# Substitutions in a nanobody against a trafficking protein particle complex subunit

The target is a trafficking protein particle complex subunit from Pichiaceae: MSYYFVILGSTNEPLYELDIGTYRQNGDGSINFPAEINELKQFIANASLDILENVQFKSNQIFFKNIDSFYGYSIDIYLTQGNTKFVILTNCKNYDESIRQFCIEINEIYVKKILSPFYDSNTPIRSKVFDAKVRQLVKKYL

The starting nanobody, numbered sequentially like the target, is: QVQLQESGGGLVQPGGSLRLSCAASGTDISKSLTGWYRQAPGKERELVASIYRRGRTYYAESVEGRFTISRDNVKNTLYLQMNSLKPEDTAMYYCRDYSKNSWGQGTQVTVSS

Folding the sequences together gives this model.
Amino acid sequence: MSYYFVILGSTNEPLYELDIGTYRQNGDGSINFPAEINELKQFIANASLDILENVQFKSNQIFFKNIDSFYGYSIDIYLTQGNTKFVILTNCKNYDESIRQFCIEINEIYVKKILSPFYDSNTPIRSKVFDAKVRQLVKKYL
Amino acid sequence: QVQLQESGGGLVQPGGSLRLSCAASGTDISKSLTGWYRQAPGKERELVASIYRRGRTYYAESVEGRFTISRDNVKNTLYLQMNSLKPEDTAMYYCRDYSKNSWGQGTQVTVSS
């Protein structure tokens, strides 16, 4: 079972990316995207935002589960204030509430990071402390 | 069940143009991630271009600006317009539907003076 997690900034450039293997749902802890999905996952994450443009103004939702699916994979998107998007590509099933809670807590640490006077807006997040906190939330929810 | 049939390959001089077609059945390309791959003899298949269901496109750096992927959703057909062809574009070209994990049989493109 695998997740691809990416934070896309207001210009849709990746600010943070993580490939996740899990033991849950009979996973073996390995990252096992098919090669063809793996080579296109960044493109898929960005292109899925075009689907969101059709639906995001028709509701008050901030978490959009399974906005597209193919080849056993699904895409979830969490909209933040300030037009930052958290995109998750996964083949894990029935894990939507765990993903939602993950995104909520990711948003808390993300907001604290971008409010820092030393963070340049809309630039890659290279903090090891941020990465460690993300990985702690991965263990907690995913 | 899924059938992808490529056509439009052939022999062309450097600087020439070709338009490849991929007629699809058993899948709806308007709701799929689809694309073109190519394989030169003795090499692995490489991604050339992809198009996602909302029309966003991706191109390999080696073909950017020269090739255009498009589709006709009514005819359920994927296209690759290849302009300014170079000898290094010589390969068997394959259509792919990622949503159904399906490949076409290929069409040969040869660029030679």

Every structure and effect on binding described here comes from computation, not experiment.

## Arg54 to Ser and Tyr98 to Arg

Once Arg54 to Ser and Tyr98 to Arg are in place, the nanobody is predicted to bind far more loosely. In the starting design, Arg54 in CDR2 lies against target Asp50 and hydrogen-bonds to target Asn54, while Tyr98 in CDR3 covers target Leu40. Serine may be too short, and arginine may suit a leucine neighbour poorly, but the mutant has no reliable pose to examine.

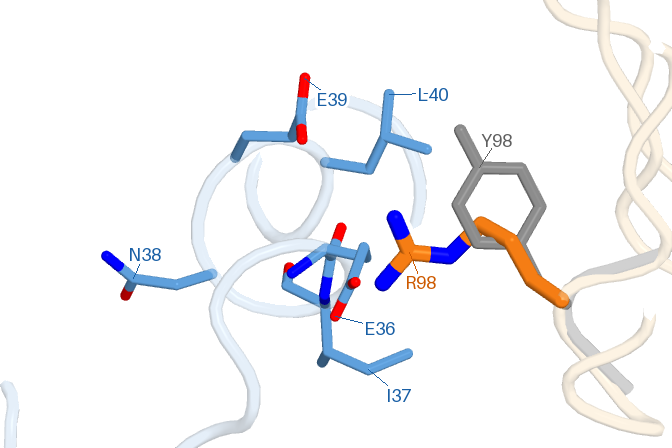
Tyr98 (gray) to Arg (orange), overlaid on the earlier pose, beside target Glu36 and Leu40 (blue). Here and below, any dashes link polar atoms that lie close in one sampled model; the text counts only contacts that most of the models share.

## Ser50 to Tyr and Arg53 to Gln

Introducing Ser50 to Tyr and Arg53 to Gln into CDR2 sharply lowers predicted affinity. Ser50 only grazes target Leu40 and Phe43, whereas Arg53 meets target Ile51 and forms a salt bridge with target Asp68. The mutant cannot be placed confidently; crowding by tyrosine, the lost charge or both could be responsible.

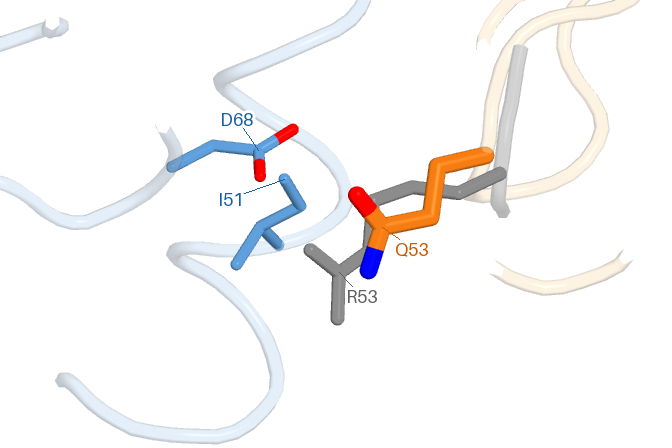
Arg53 to Gln, overlaid on the earlier pose, with target Ile51 and Asp68.

## Arg56 to Phe

The Arg56 to Phe mutant is one to drop, with much worse predicted binding. This CDR2 arginine lies across Phe43 and Ala47 on a target helix and pairs with target Asp50. No dependable pose emerges with phenylalanine, which could supply packing but offers the carboxylate no polar partner.

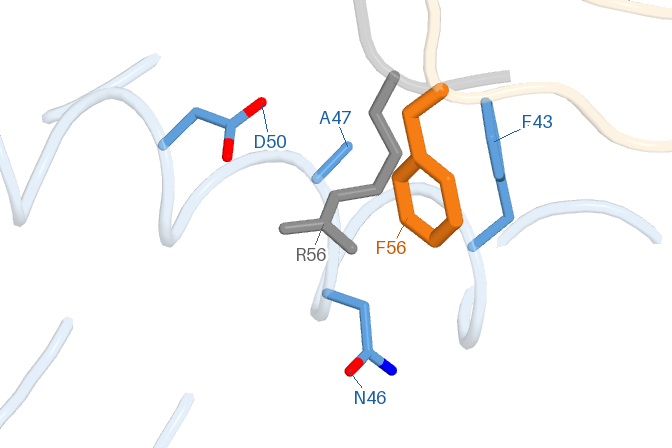
Arg56 to Phe, with target Phe43, Ala47 and Asp50.

## Tyr52 to Phe and Arg56 to Asp

The computed effect of Tyr52 to Phe with Arg56 to Asp is strongly unfavorable for binding. Tyr52 in CDR2 nestles among target Phe43, Ala47, Ser48 and Phe70 and hydrogen-bonds to target Asp68. Phenylalanine lacks its hydroxyl, and aspartate would face target Asp50 with a like charge. Either could explain why the mutant finds no convincing pose.

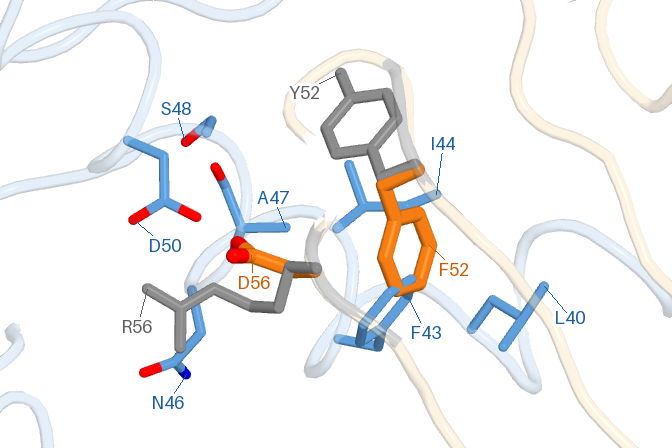
Tyr52 to Phe and Arg56 to Asp, overlaid on the earlier pose, with target Phe43, Ala47 and Asp50.

## Arg54 to Lys and Arg56 to His

In the modelled complex, Arg54 to Lys with Arg56 to His enhances affinity, and this mutant becomes the current lead. Lys54 trades the hydrogen bond to target Asn54 for a salt bridge with target Glu53 and a backbone hydrogen bond to target Asp50. His56 keeps the packing on target Phe43 and Ala47, and replaces the Asp50 salt bridge with a hydrogen bond. Binder Tyr58 also gains a hydrogen bond to target Glu39. Together, the substitutions appear to engage this acidic surface more fully.

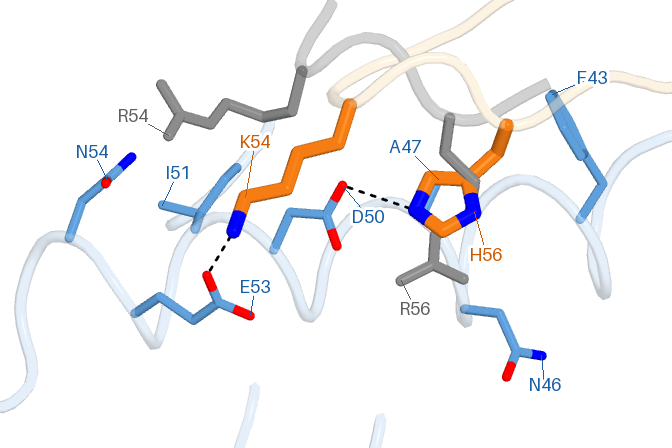
Arg54 to Lys and Arg56 to His, with target Phe43, Asp50 and Glu53.

## Arg53 to Pro and Tyr58 to Val

With Arg53 to Pro and Tyr58 to Val, the upshot is far worse predicted binding. In the current lead, Arg53 pairs with target Asp68, and Tyr58, also in CDR2, spreads over target Glu39, Leu40 and Phe43. Proline removes a charge and constrains the loop, while valine gives up both ring and hydroxyl. The mutant's placement is uncertain, and neither substitution can be singled out.

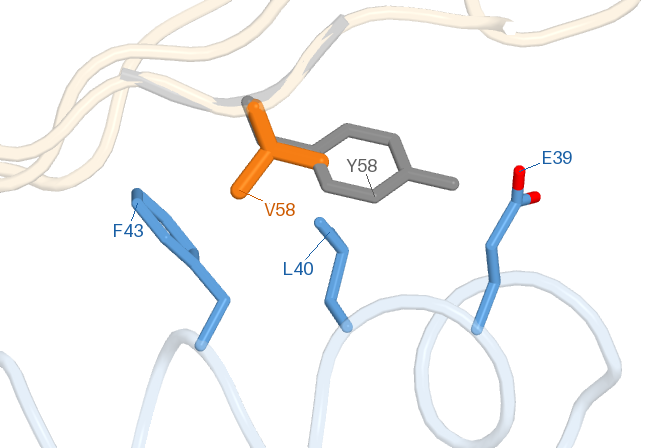
Tyr58 to Val, overlaid on the earlier pose, with target Glu39, Leu40 and Phe43.

## Ile51 to Thr

Once its Ile51 becomes Thr, the nanobody is predicted to bind more tightly, and the substitution is carried forward. Both side chains merely brush target Phe43, so this CDR2 position's own contacts do not explain the gain. Leu33 in CDR1 now packs against that phenylalanine, suggesting an indirect effect.

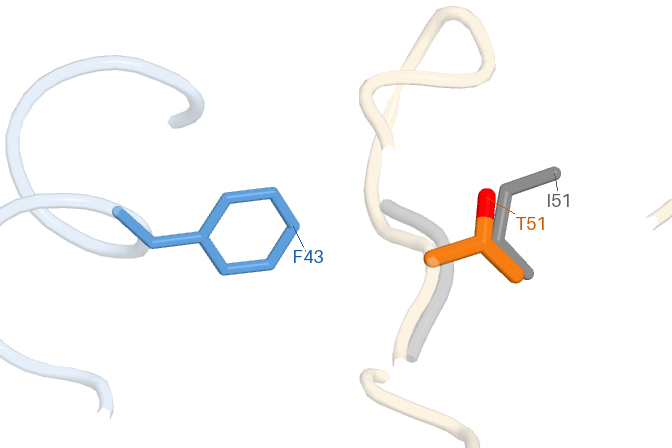
Binder Ile51 to Thr, with target Phe43.

## Tyr98 to Leu and Ser99 to His

Introducing Tyr98 to Leu and Ser99 to His into CDR3 raises predicted affinity, and both join the current lead. Tyr98 by now rests on target Glu36; leucine keeps that contact and adds target Phe70 and Tyr71. Ser99 only skims those rings, whereas histidine packs against Phe70 and hydrogen-bonds to target Asp68. These combined gains apparently outweigh the loss of binder Arg53's salt bridge to Asp68.

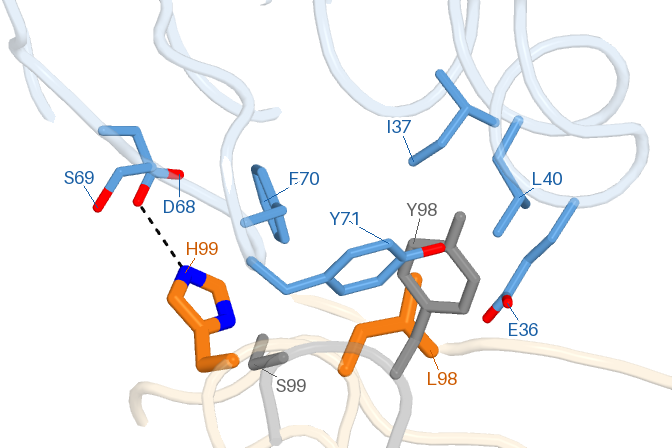
Tyr98 to Leu and Ser99 to His, with target Glu36, Asp68, Phe70 and Tyr71.

## Tyr52 to Val

The Tyr52 to Val mutant is a discard, expected to bind far worse. Tyrosine links target Phe43 and Ala47 on the helix to target Asp68 on a strand. Valine probably cannot span that distance, its side chain cannot hydrogen-bond, and no trustworthy pose results.

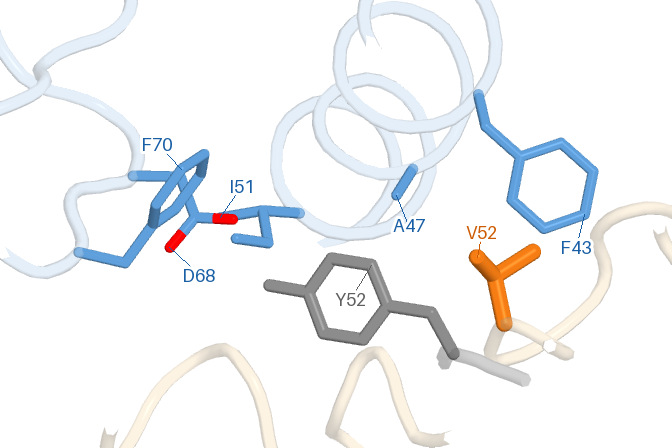
Tyr52 to Val, with target Phe43, Ala47 and Asp68.

## Thr57 to Ala

The computed effect of Thr57 to Ala is roughly neutral for binding, and the current lead keeps threonine. Either residue makes only glancing contact with target Phe43, so this CDR2 side chain seems to contribute little.

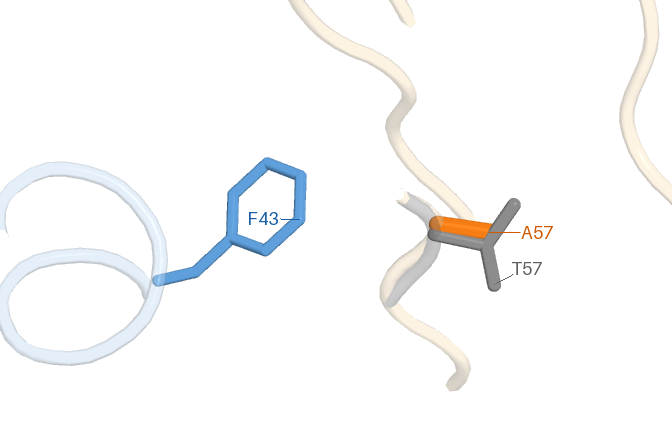
Thr57 to Ala, with target Phe43.

## Arg96 to Ser and Leu98 to Ile

In the modelled complex, Arg96 to Ser with Leu98 to Ile greatly reduces affinity. CDR3 loses its salt bridge to target Glu36, and serine finds no lasting partner. Isoleucine, branched nearer the backbone than leucine, only grazes target Ile37, Leu40 and Tyr71. Binder Tyr37 and Tyr58 lose their hydrogen bonds to target Glu36 and Glu39, respectively, and a new one from binder Asn101 to target Tyr71 evidently does not compensate.

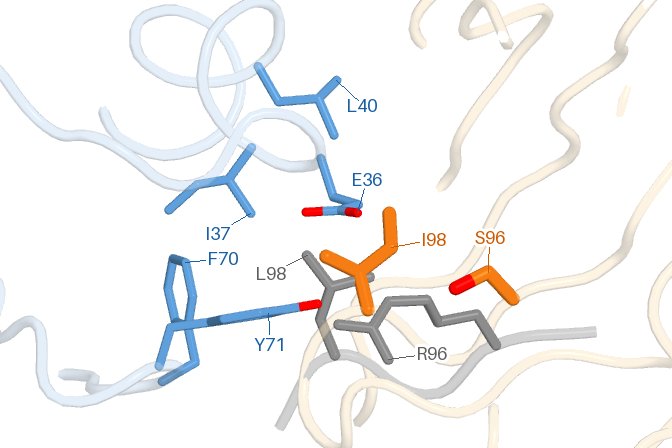
Arg96 to Ser and Leu98 to Ile, with target Glu36, Leu40, Phe70 and Tyr71.

## Lys54 to Arg

The story with Lys54 to Arg is that predicted binding gets worse. Arginine makes the same kinds of contact with target Asp50 and Glu53, salt bridge included, so the contacts leave the preference for lysine unexplained.

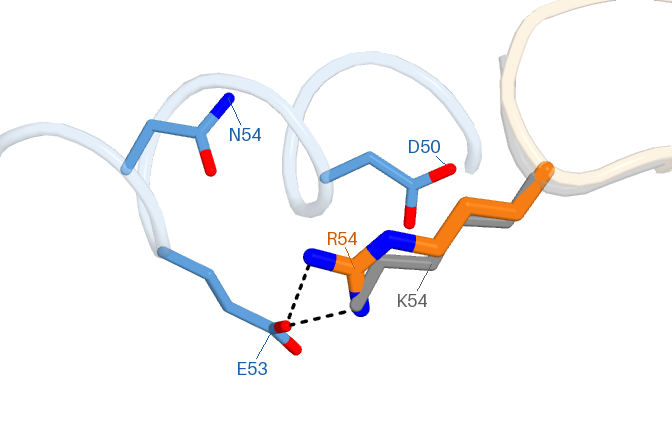
Lys54 to Arg, with target Asp50, Glu53 and Asn54.

## His56 to Arg and His99 to Met

Once His56 to Arg and His99 to Met are made, the nanobody is expected to bind more loosely. Arg56 regains its salt bridge with target Asp50 and hydrogen-bonds to the backbone of target Asn46. Met99 still touches target Phe70 but loses the hydrogen bond to target Asp68, which pairs again with binder Arg53. The lost bond may matter, although either substitution could carry the cost.

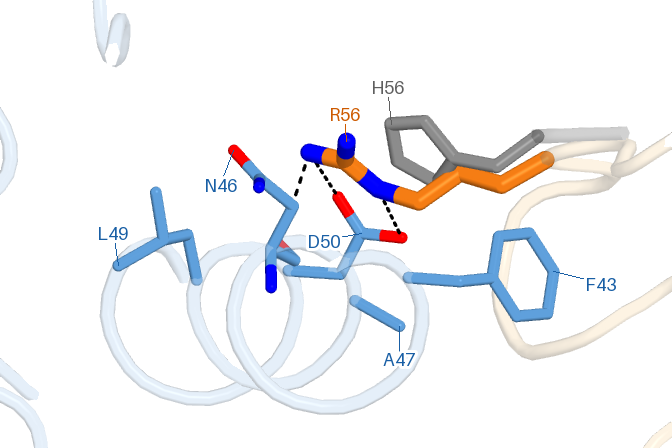
His56 to Arg, with target Phe43, Asn46, Ala47 and Asp50.

## Lys54 to His

Introducing Lys54 to His lowers predicted affinity steeply. Histidine stays against target Asp50 but loses the backbone hydrogen bond to it and the salt bridge with target Glu53. Binder Tyr58 also loses its hydrogen bond to target Glu39. A shorter, mostly neutral side chain is probably a poor match for these acidic neighbours.

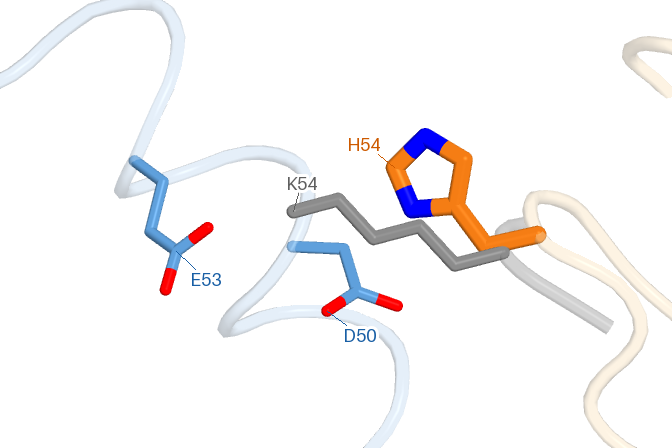
Lys54 to His, with target Asp50 and Glu53.

## His99 to Asn

The His99 to Asn mutant is a keeper, predicted to bind better, and becomes the current lead. Asparagine retains the contacts with target Asp68 and Phe70 and adds a hydrogen bond to the backbone of target Ser69. Binder Arg53 recovers its Asp68 salt bridge and Tyr52 reaches target Ser48, although binder Tyr37 and Leu98 stop packing against target Glu36. The smaller amide may let both loops share Asp68.

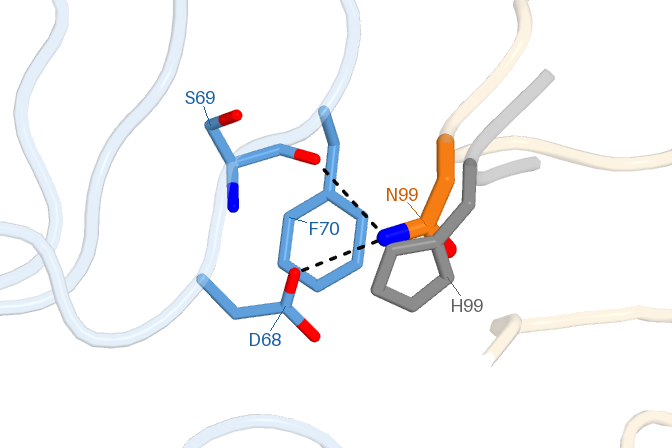
His99 to Asn, with target Asp68, Ser69 and Phe70.

## Asn99 to Phe

The computed effect of Asn99 to Phe is highly unfavorable for binding. A phenyl ring cannot replace the hydrogen bonds to target Asp68 and Ser69 and may crowd the strand, though the mutant's pose is too uncertain to confirm this.

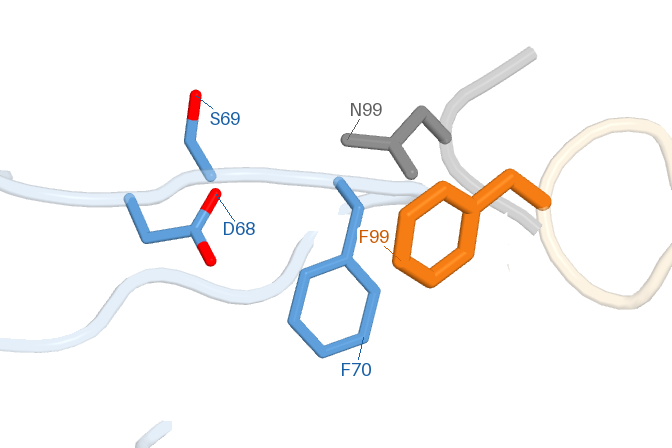
Asn99 to Phe, with target Asp68, Ser69 and Phe70.

## Arg53 to His

In the modelled complex, Arg53 to His reduces affinity. Histidine preserves the packing against target Asp50 and Ile51 but loses the salt bridge with target Asp68, suggesting that arginine's reach and charge are useful here.

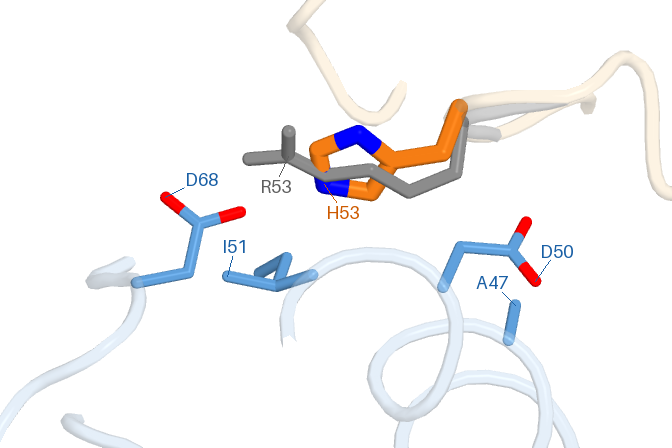
Arg53 to His, with target Asp50, Ile51 and Asp68.

## The final design and what this target wants

The best design carries Ile51 to Thr, Arg54 to Lys, Arg56 to His, Tyr98 to Leu and Ser99 to Asn. It has a confidently modelled interface and is predicted to bind far better than the starting nanobody: QVQLQESGGGLVQPGGSLRLSCAASGTDISKSLTGWYRQAPGKERELVASTYRKGHTYYAESVEGRFTISRDNVKNTLYLQMNSLKPEDTAMYYCRDLNKNSWGQGTQVTVSS

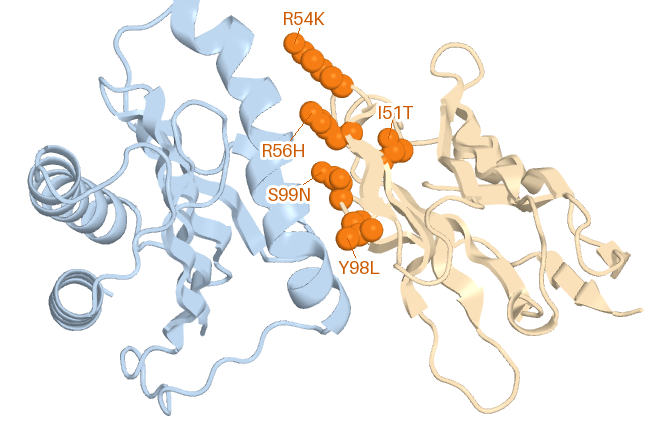
The final complex, with the target pale blue, the binder pale orange and the substituted side chains as orange spheres.

The predictions favor a binder that covers target Leu40, Phe43, Ile44, Ala47 and Phe70 while giving the surrounding carboxylates polar partners. Binder Leu33, Leu47, Tyr52 and Tyr58 supply much of the cover, with the tyrosines also hydrogen-bonding to target Asp68 and Glu39.

Around that patch, they favor binder Arg53, Lys54 and Arg96 opposite target Asp68, Glu53 and Glu36, respectively. Binder position 56 suits a residue that both packs and bonds to target Asp50, as histidine does, and position 99 suits a compact amide. Thr51 helps for unclear reasons, while the evidence for Leu98 and Arg96 comes only from double mutants.

The predictions argue against phenylalanine at binder positions 56 and 99, shrinking Tyr52 to valine, and histidine at 53 or 54. Even the conservative exchange of Lys54 for arginine costs predicted affinity.